# Mutating an antibody Fv against an XRE-family helix-turn-helix protein

The target is an XRE-family transcriptional regulator from Negativicutes, possibly just one domain of it: MRLKELRLRQNLNQKDIAKYINKTTQAYSLYERGERDPDSATLILLADFFDVSLDYLLGRTDQSKPTIPPVEKASGDLPQEALDRIEEFKDLMRLKYGKNQ

The starting Fv is: VH: EVQLQESGPSLVKPSQTLSLTCSVTGDSISRGNWSWIRKFPGNKLEYMGYIGHDGYTNYHPSLKSRISITRDTSKNQHYLQLSSVTTEDTATYYCANFDGDYWGEGTLVTVSA VL: DIVLTQSPATLSVTPGDSVSLSCRASQSVEENLHWYQQKSHESPRLLIKYATTLESGIPSRFSGSGSGTDFTLSINSVETEDFGMYFCQQQRLLPFTFGGGTKLEIK

Modelled complex:
């Protein structure tokens, strides 16, 4: 699990992460050491905090976020209403995670 | 069992580049994070920096203009380059894993005219 | 950088004595404090990780205590193989830093 490296790369202390995941600093420290496994809800919060996929957090990939295939390839058989909702979701994600612009 | 071994020249002239190799056996360097540490005369230890499993590097701020840590995953080796050396860079150089539970034997590098 | 101050600089003891070595950090490192032993002509050997956790293969006469800024390495009944240098290291923040060391020598 890549908690220690992710924290150190962002120059964060353990207290800040513990606060975000609603755990004590000691509980977070045990996760980082590998002496205690976080539950699935805590893993999701950790992946959200560091803005990485669960697979990256767990060391299953070197890509911090999954590669998303082009929507046209995945949506070739979908009705127009579904395609419109996919585009709305993409726009929301760009607004939420795009550059500070 | 992970084992590390430093290699390179033991004598380097001032203004030249110090180049060392760390050879790793017992694990793939693409799965770990790997550090360079040096020990000066007088028993002072300095953490020089590391290279991560993904090629990310972080260097001690005092060395940032002169240091490069690189790797060759096909040879299972990582490398230290320190440019523009002076006699103050005379030290025993160690490679280690990031957490510090595996260390190489160390290699003394003397910087002398 | 986080500065680690070790004291005493030198500790002279007879085998069988029990001793304590101090490491003080310039700011809290929480539990991210590790202890190393280094004998002459050897590489550093990890003894204690995270202030209190004994590394596998290290004799139980070694123990660590403390958190935050004040840390202690204790050796119950020093053996002749224990003489050498002892360093603390913090891993709370990069760059990782080491203390100046304590030399444990025979009286």
């Amino acid at each position: 699990m890549r908690l220690k490296e992710l924290r150190l790369r962002q120059n964060l202390n353990q207290k800040d992460i513990a606060k975000y995941i609603n755990k004590t600093t000691q509980a977070y420290s045990l996760y980082e050491r590998g002496e205690r496994d976080p539950d699935s809800a805590t893993l999701i919060l950790l992946a959200d905090f560091f803005d990485v996929s669960l697979d990256y957090l767990l060391g299953r990939t070197d890509q911090s976020k999954p590669t998303i295939p082009p929507v046209e390839k995945a949506s070739g058989d979908l009705p127009q209403e579904a395609l419109d909702r996919i585009e709305e979701f993409k726009d929301l994600m760009r607004l939420k995670y795009g550059k500070n612009q | 069992e992970v084992q590390l071994q430093e290699s390179g020249p033991s004598l380097v002239k001032p203004s030249q580049t110090l180049s060392l190799t760390c050879s790793v056996t017992g694990d793939s360097i693409s799965r770990g994070n790997w550090s360079w540490i040096r020990k000066f005369p007088g028993n002072k230890l300095e953490y020089m920096g590391y290279i991560g499993h993904d090629g990310y590097t972080n260097y001690h701020p005092s060395l940032k203009s002169r240091i490069s840590i690189t790797r060759d995953t096909s040879k299972n080796q990582h490398y230290l380059q320190l440019s523009s050396v002076t006699t103050e860079d005379t030290a025993t150089y160690y490679c280690a894993n990031f957490d510090g539970d595996y260390w190489g034997e160390g290699t003394l590098v003397t910087v002398s005219a | 950088d986080i500065v680690l101050t070790q004291s005493p600089a030198t500790l002279s003891v007879t085998p069988g004595d029990s001793v304590s070595l101090s490491c003080r950090a310039s700011q809290s490192v929480e539990e991210n404090l590790h202890w190393y032993q280094q004998k002459s002509h050897e590489s550093p050997r990890l003894l204690i990780k995270y202030a209190t956790t004994l590394e596998s293969g290290i004799p139980s006469r070694f123990s660590g205590s403390g958190s935050g800024t004040d840390f202690t390495l204790s050796i119950n009944s020093v053996e002749t193989e224990d003489f050498g240098m002892y360093f603390c290291q913090q891993q709370r923040l990069l760059p990782f830093t080491f203390g100046g060391g304590t030399k444990l020598e025979i009286k």

The site is mostly helical, taking in target K4, E5, R7, L8, R9, Q14, T25, S29, E32 and R33, with R2, N11, L12, N13 and E35 in loops. At the outset, VH faces the R2, E5 and R9 side, VL reaches R7, Q14 and R33, and both chains meet K4 and L8.

Binder residues always carry VH or VL, and unprefixed residues belong to the target. Numbering is sequential along each chain. All structures and binding outcomes here come from computation, and none has been measured. Each candidate is compared with the parent, meaning the best design up to that point.

## VH Y56S

VH Y56S is predicted to bind much worse. In the parent, this CDR-H2 tyrosine lies against R9, and with serine the complex can no longer be placed reliably. An aromatic ring offers arginine a broad, flat surface, which serine is probably too small to replace.

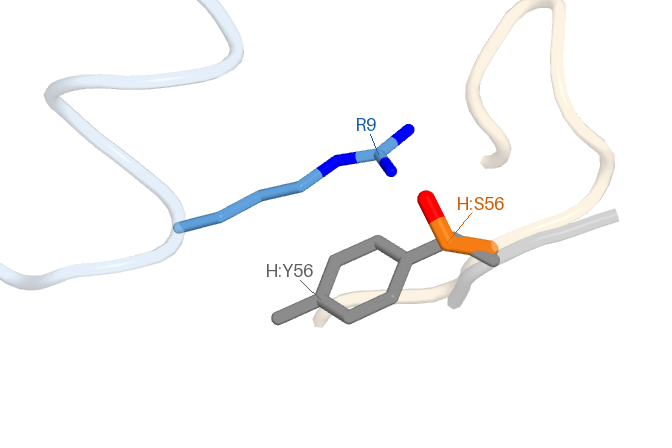
VH Y56S beside target R9, overlaid on the parent's pose, with the old side chain gray, the new one orange and target residues blue. The close-ups each come from a single predicted structure, whose polar contacts are dashed; the discussion ignores those that don't recur across predictions.

## VH Y50F

With VH Y50F, predicted binding is essentially unchanged. This CDR-H2 tyrosine only grazes R9, and phenylalanine makes no consistent target contact. The hydroxyl seems to contribute little, and the parent stays.

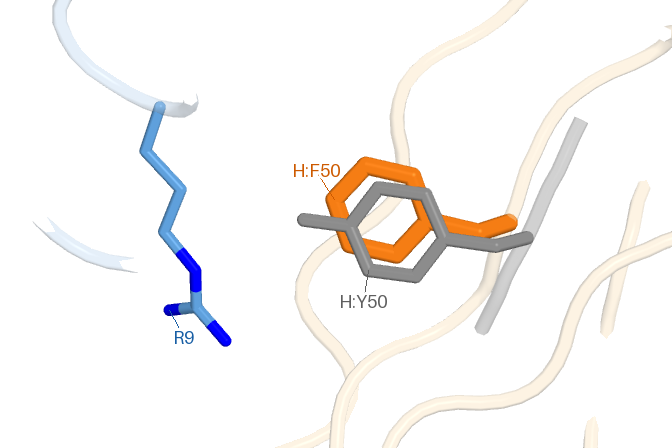
VH Y50F, shown with target R9.

## VL N32K

VL N32K is expected to reduce affinity sharply. The CDR-L1 asparagine hydrogen-bonds to Q14, whereas the lysine candidate has no dependable pose. Lysine is longer and would bring positive charge near K4 and R7, so either crowding or repulsion could be responsible.

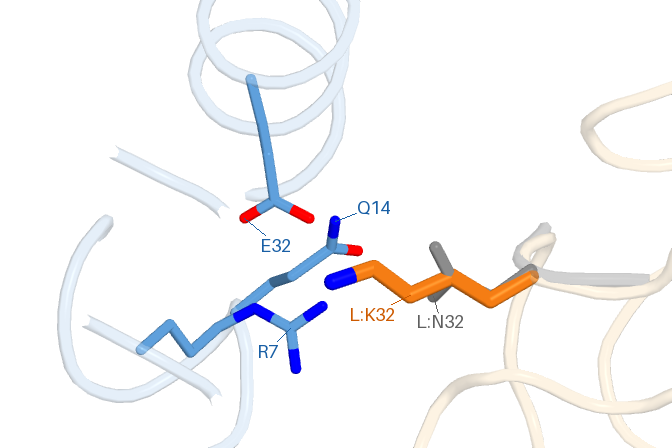
VL N32K overlaid on the parent's pose, with target R7, Q14 and E32.

## VH N33Y

VH N33Y is expected to be a far weaker binder. The parent's asparagine, in CDR-H1, donates a hydrogen bond to E5. With tyrosine the binding mode becomes uncertain, plausibly because the ring cannot fit where the small amide sits.

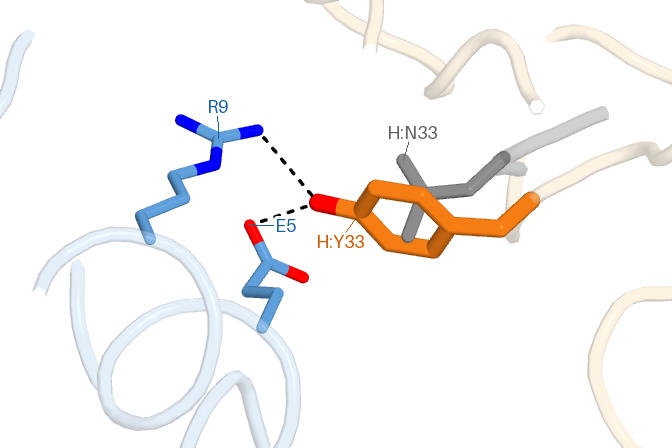
VH N33Y, shown with target E5 and R9.

## VH G52L

Predicted binding is greatly reduced by VH G52L. The CDR-H2 glycine lies just within reach of R9, and the leucine version yields no trustworthy complex. There may be no room for a side chain, or the loop may need a backbone shape that glycine allows. Little contact does not necessarily mean spare space.

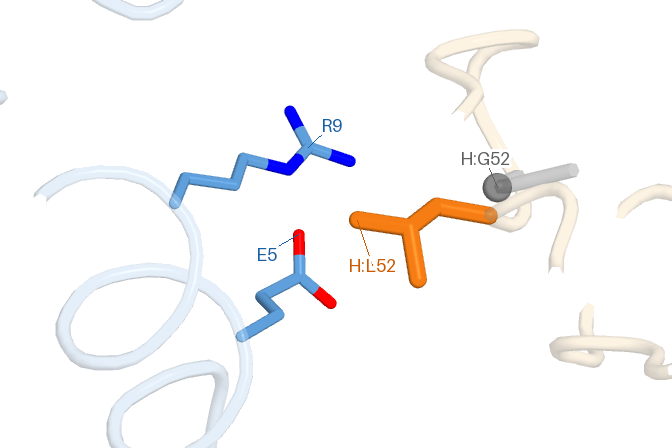
VH G52L superimposed on the parent's pose, near target E5 and R9.

## VL E31R

VL E31R is predicted to bind worse. The CDR-L1 glutamate forms a salt bridge with R33, while arginine finds no lasting partner. Neighboring VL E30 gains a hydrogen bond to the K15 backbone, evidently too little to compensate. Losing the bridge and facing R33 with a like charge could both contribute.

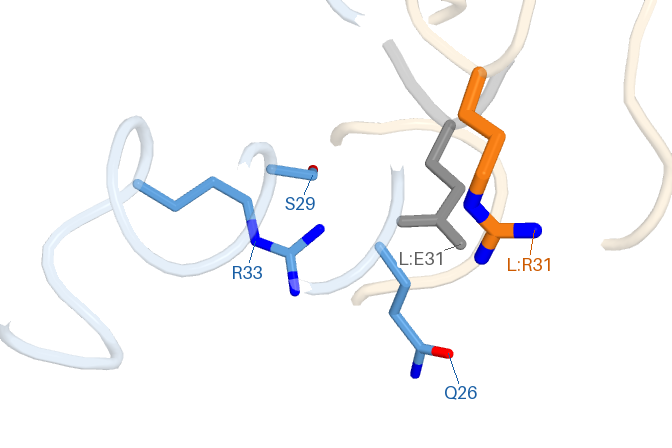
VL E31R, shown with target Q26, S29 and R33.

## VL R92Y

VL R92Y is expected to enhance affinity. The original CDR-L3 residue makes a backbone hydrogen bond to R7. Tyrosine keeps that bond, settles against N13 and Q14, and adds a hydrogen bond to the Q14 backbone.

A ring with a polar tip suits this kind of surface, since it can cover amide side chains while still hydrogen-bonding. Removing a positive charge near R7 and K15 may also help. This candidate becomes the parent.

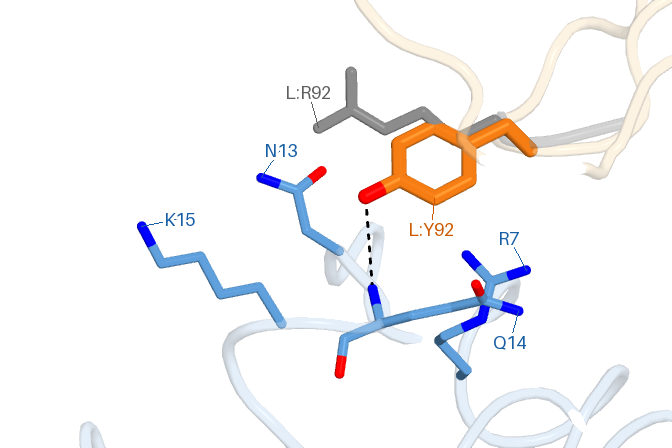
VL R92Y among target R7, N13, Q14 and K15.

## VL Y50R

VL Y50R is expected to hurt binding badly. The CDR-L2 tyrosine rests against R33, and the arginine candidate cannot be positioned with any certainty. The likely problem is that a neutral packing surface becomes a positive charge close to both R33 and K4.

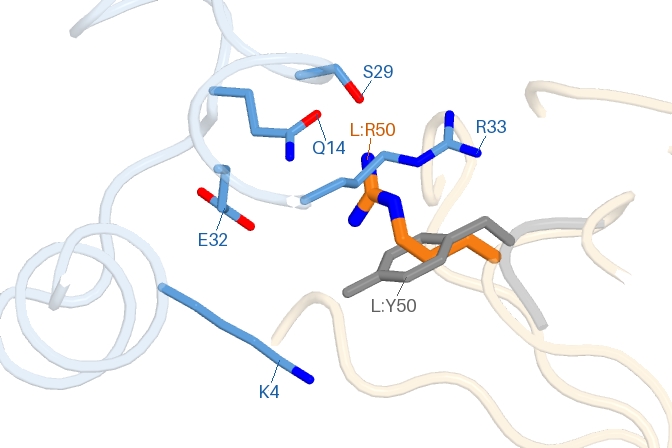
VL Y50R overlaid on the parent's pose, with target K4, Q14, S29, E32 and R33.

## VH D99E

VH D99E leaves predicted binding about where it was. The CDR-H3 aspartate forms a salt bridge with K4, which the longer glutamate does not maintain. Since that loss costs nothing evident, this particular bridge appears dispensable. The parent keeps its aspartate.

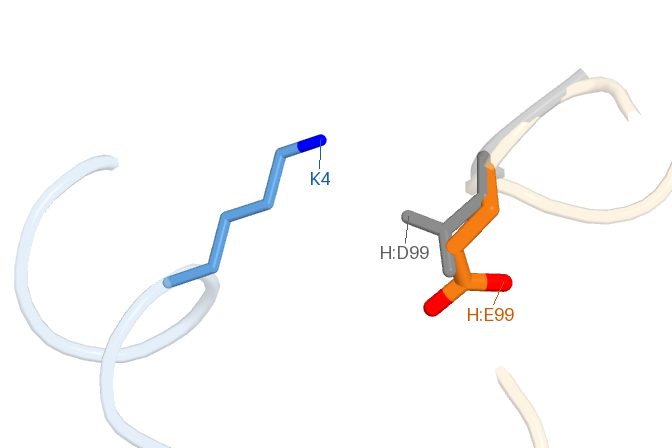
VH D99E, shown with target K4.

## VH F98L

Predicted binding is improved by VH F98L. The CDR-H3 phenylalanine sits against L8, yet the smaller leucine has no persistent target contact. Elsewhere, VL Y92 now leans on R7, VL E30 meets T25, and VH D54 comes close to the like-charged E5. The VH N33 hydrogen bond to E5 and the VH D99 salt bridge to K4 disappear, as does packing between VH H53 and target Y56.

These contacts do not readily explain the gain, though a smaller side chain may let the Fv settle differently. VH F98L joins VL R92Y in the parent.

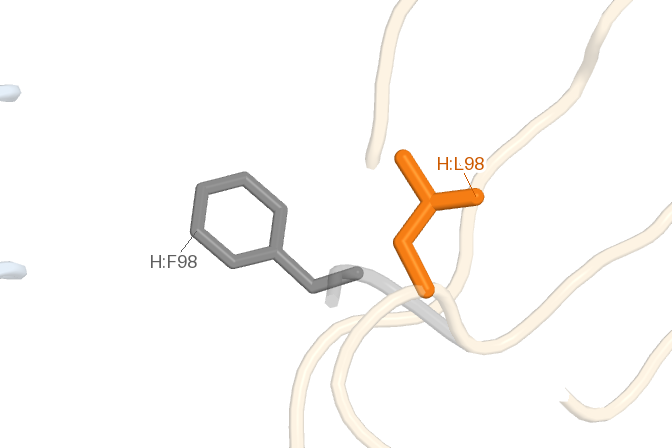
VH F98L with the earlier binder overlaid on the new pose, where no target residue is near enough to draw.

## VL Y50G

VL Y50G is expected to be a weaker binder. Glycine gives up the tyrosine's contact with R33 and offers nothing in return, and VL E30 also loses touch with T25. This suggests that R33 needs some side-chain surface to lie against.

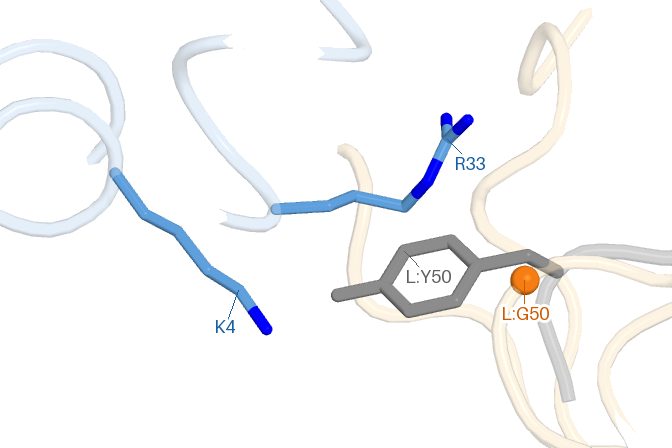
VL Y50G, shown with target K4 and R33.

## VL Q91D

VL Q91D is predicted to bind better. The CDR-L3 glutamine hydrogen-bonds to K4, while aspartate both nestles against that lysine and forms a salt bridge with it. Because the parent has lost the VH D99 bridge, this plausibly gives K4 a needed countercharge.

The surroundings shift too. VL Y50 gains a hydrogen bond to K4, VL E30 moves from T25 to Q14, and VL E31 trades its R33 salt bridge for a hydrogen bond to S29. The mutation is carried forward with VL R92Y and VH F98L.

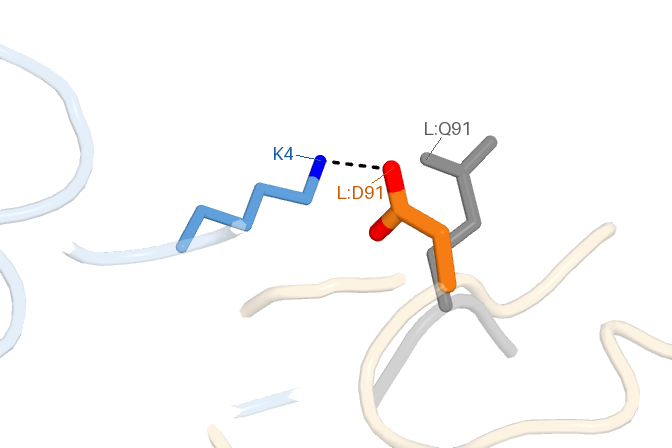
VL Q91D, shown with target K4.

## VL N32I

With VL N32I, predicted binding is severely reduced. In this parent the asparagine sits lightly among K4, R7, Q14 and E32, while isoleucine just brushes Q14 and S29. VL E31 regains its R33 salt bridge, but the VL E30 contact with Q14 and the VL Y50 hydrogen bond to K4 are lost. A branched hydrophobic side chain seems poorly suited to such polar surroundings.

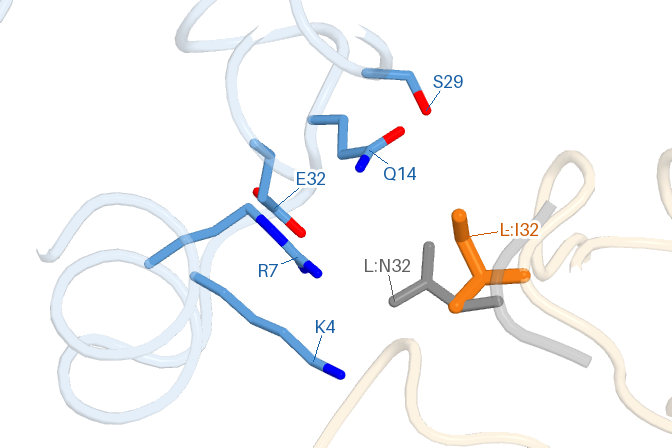
VL N32I among target K4, R7, Q14, S29 and E32.

## VL E31N

VL E31N makes no real difference to predicted binding. The glutamate's hydrogen bond to S29 gives way to faint contact with S29 and R33. This parent already lacks the R33 salt bridge, which may explain why a neutral residue is tolerated, whereas the earlier arginine removed that bridge and reversed the charge. The parent is retained.

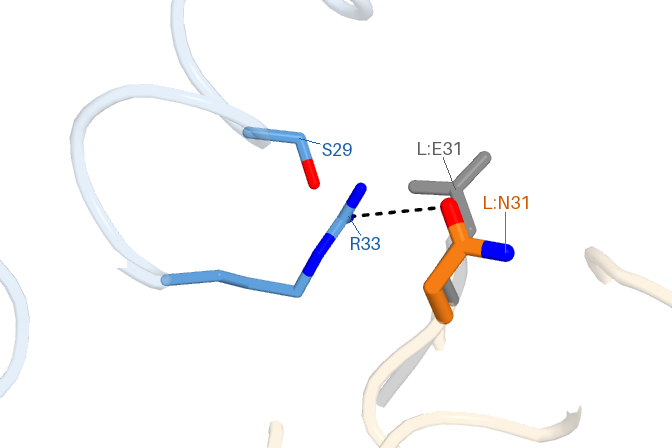
VL E31N, shown with target S29 and R33.

## VL E30W

VL E30W is predicted to bind far worse. The CDR-L1 glutamate lies against Q14, and tryptophan contacts T25 instead. That exchange alone hardly accounts for so large a drop. The bulky ring may fit poorly, or the negative charge may be useful against this basic site.

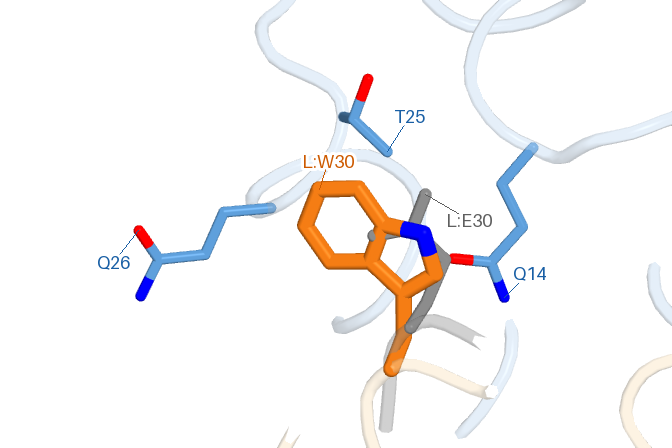
VL E30W near target Q14, T25 and Q26.

## VL N32W

VL N32W is expected to reduce affinity. Where asparagine makes only light contact, tryptophan presses against K4, Q14, E32 and R33 and hydrogen-bonds to S29. As with isoleucine, the salt bridge between VL E31 and R33 returns, while VL E30 leaves Q14 and VL Y50 loses its bond to K4.

More contact therefore need not mean better predicted binding. Lysine, isoleucine and tryptophan all fall short here, which suggests that a small, neutral, polar residue best accommodates its neighbors.

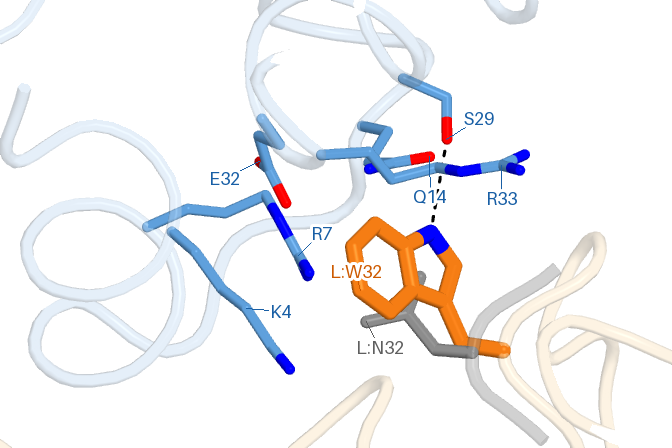
VL N32W among target K4, R7, Q14, S29, E32 and R33.

## VH Y50P

Predicted binding is effectively unchanged with VH Y50P. Proline drops the tyrosine's marginal contact with R9. The VH N33 bond to E5 and the VH D99 bridge to K4 return, VL E31 lies against R33, and VH D54 moves away from E5. These shifts look favorable but bring no net gain, so the parent stays. As with phenylalanine, the position appears tolerant.

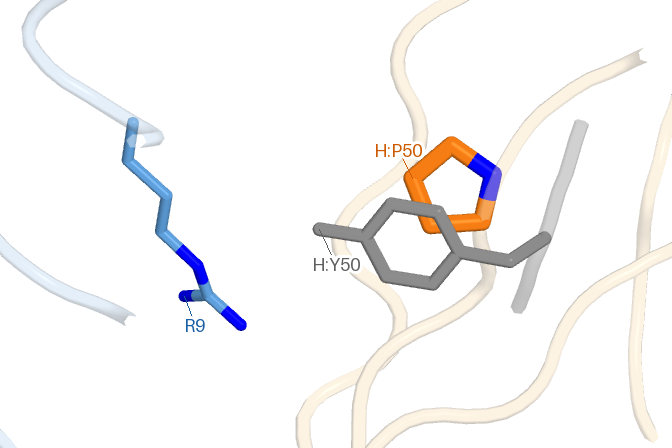
VH Y50P, shown with target R9.

## VL Y50I

VL Y50I is predicted to bind about as well as the parent. Isoleucine preserves the packing against R33 but cannot make the tyrosine's hydrogen bond to K4. VL N32 picks up a hydrogen bond to K4 and VL E31 bridges to R33, while VL D91 loses its close packing with K4.

Taken with the arginine and glycine results, this points to a need for uncharged bulk, which need not be aromatic. The parent keeps its tyrosine.

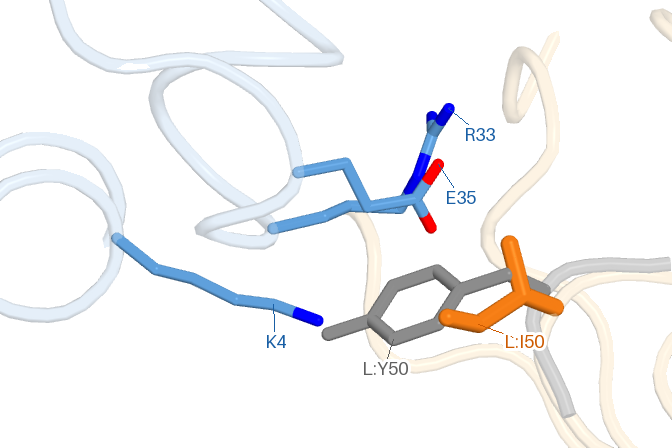
VL Y50I near target K4, R33 and E35.

## The resulting design

The best design is VH F98L + VL Q91D + VL R92Y. It is predicted to bind much better than the starting Fv, with a confidently modelled interface.

Its sequence is: VH: EVQLQESGPSLVKPSQTLSLTCSVTGDSISRGNWSWIRKFPGNKLEYMGYIGHDGYTNYHPSLKSRISITRDTSKNQHYLQLSSVTTEDTATYYCANLDGDYWGEGTLVTVSA VL: DIVLTQSPATLSVTPGDSVSLSCRASQSVEENLHWYQQKSHESPRLLIKYATTLESGIPSRFSGSGSGTDFTLSINSVETEDFGMYFCQQDYLLPFTFGGGTKLEIK

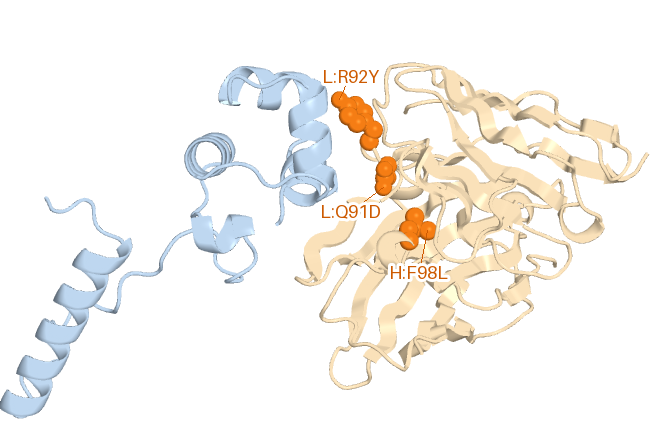
The whole final complex, with the target pale blue, the binder pale orange and the side chains that differ from the start as orange spheres.

## What this target wants from a binder

The predictions favor an interface built around CDR-L3. An acid at VL 91 pairs with K4, and a tyrosine at VL 92 covers R7, N13 and Q14 while hydrogen-bonding to all three. VL L93 contacts N11, and VL L94 and VL F96 provide hydrophobic cover for L8, although these positions are not varied here.

The target's arginines appear to prefer substantial neutral partners: tyrosine at VH 56 for R9, and tyrosine or isoleucine at VL 50 for R33. VH D54 adds a salt bridge to R9 despite lying near E5, and VH H53 hydrogen-bonds to R2 and E5, both also untested by mutation.

Elsewhere, the predictions favor modest size: asparagine at VL 32 and VH 33, glycine at VH 52, and leucine over phenylalanine at VH 98. Glutamate is preferred to tryptophan at VL 30. There is some latitude at VH 50, and VH 99 accepts either acid, as VL 31 does glutamate or asparagine.

The changes to avoid are positive charge at VL 31, VL 32 or VL 50, stripping the packing side chains from VH 56 or VL 50, and adding bulk at VH 33, VH 52, VL 30 or VL 32.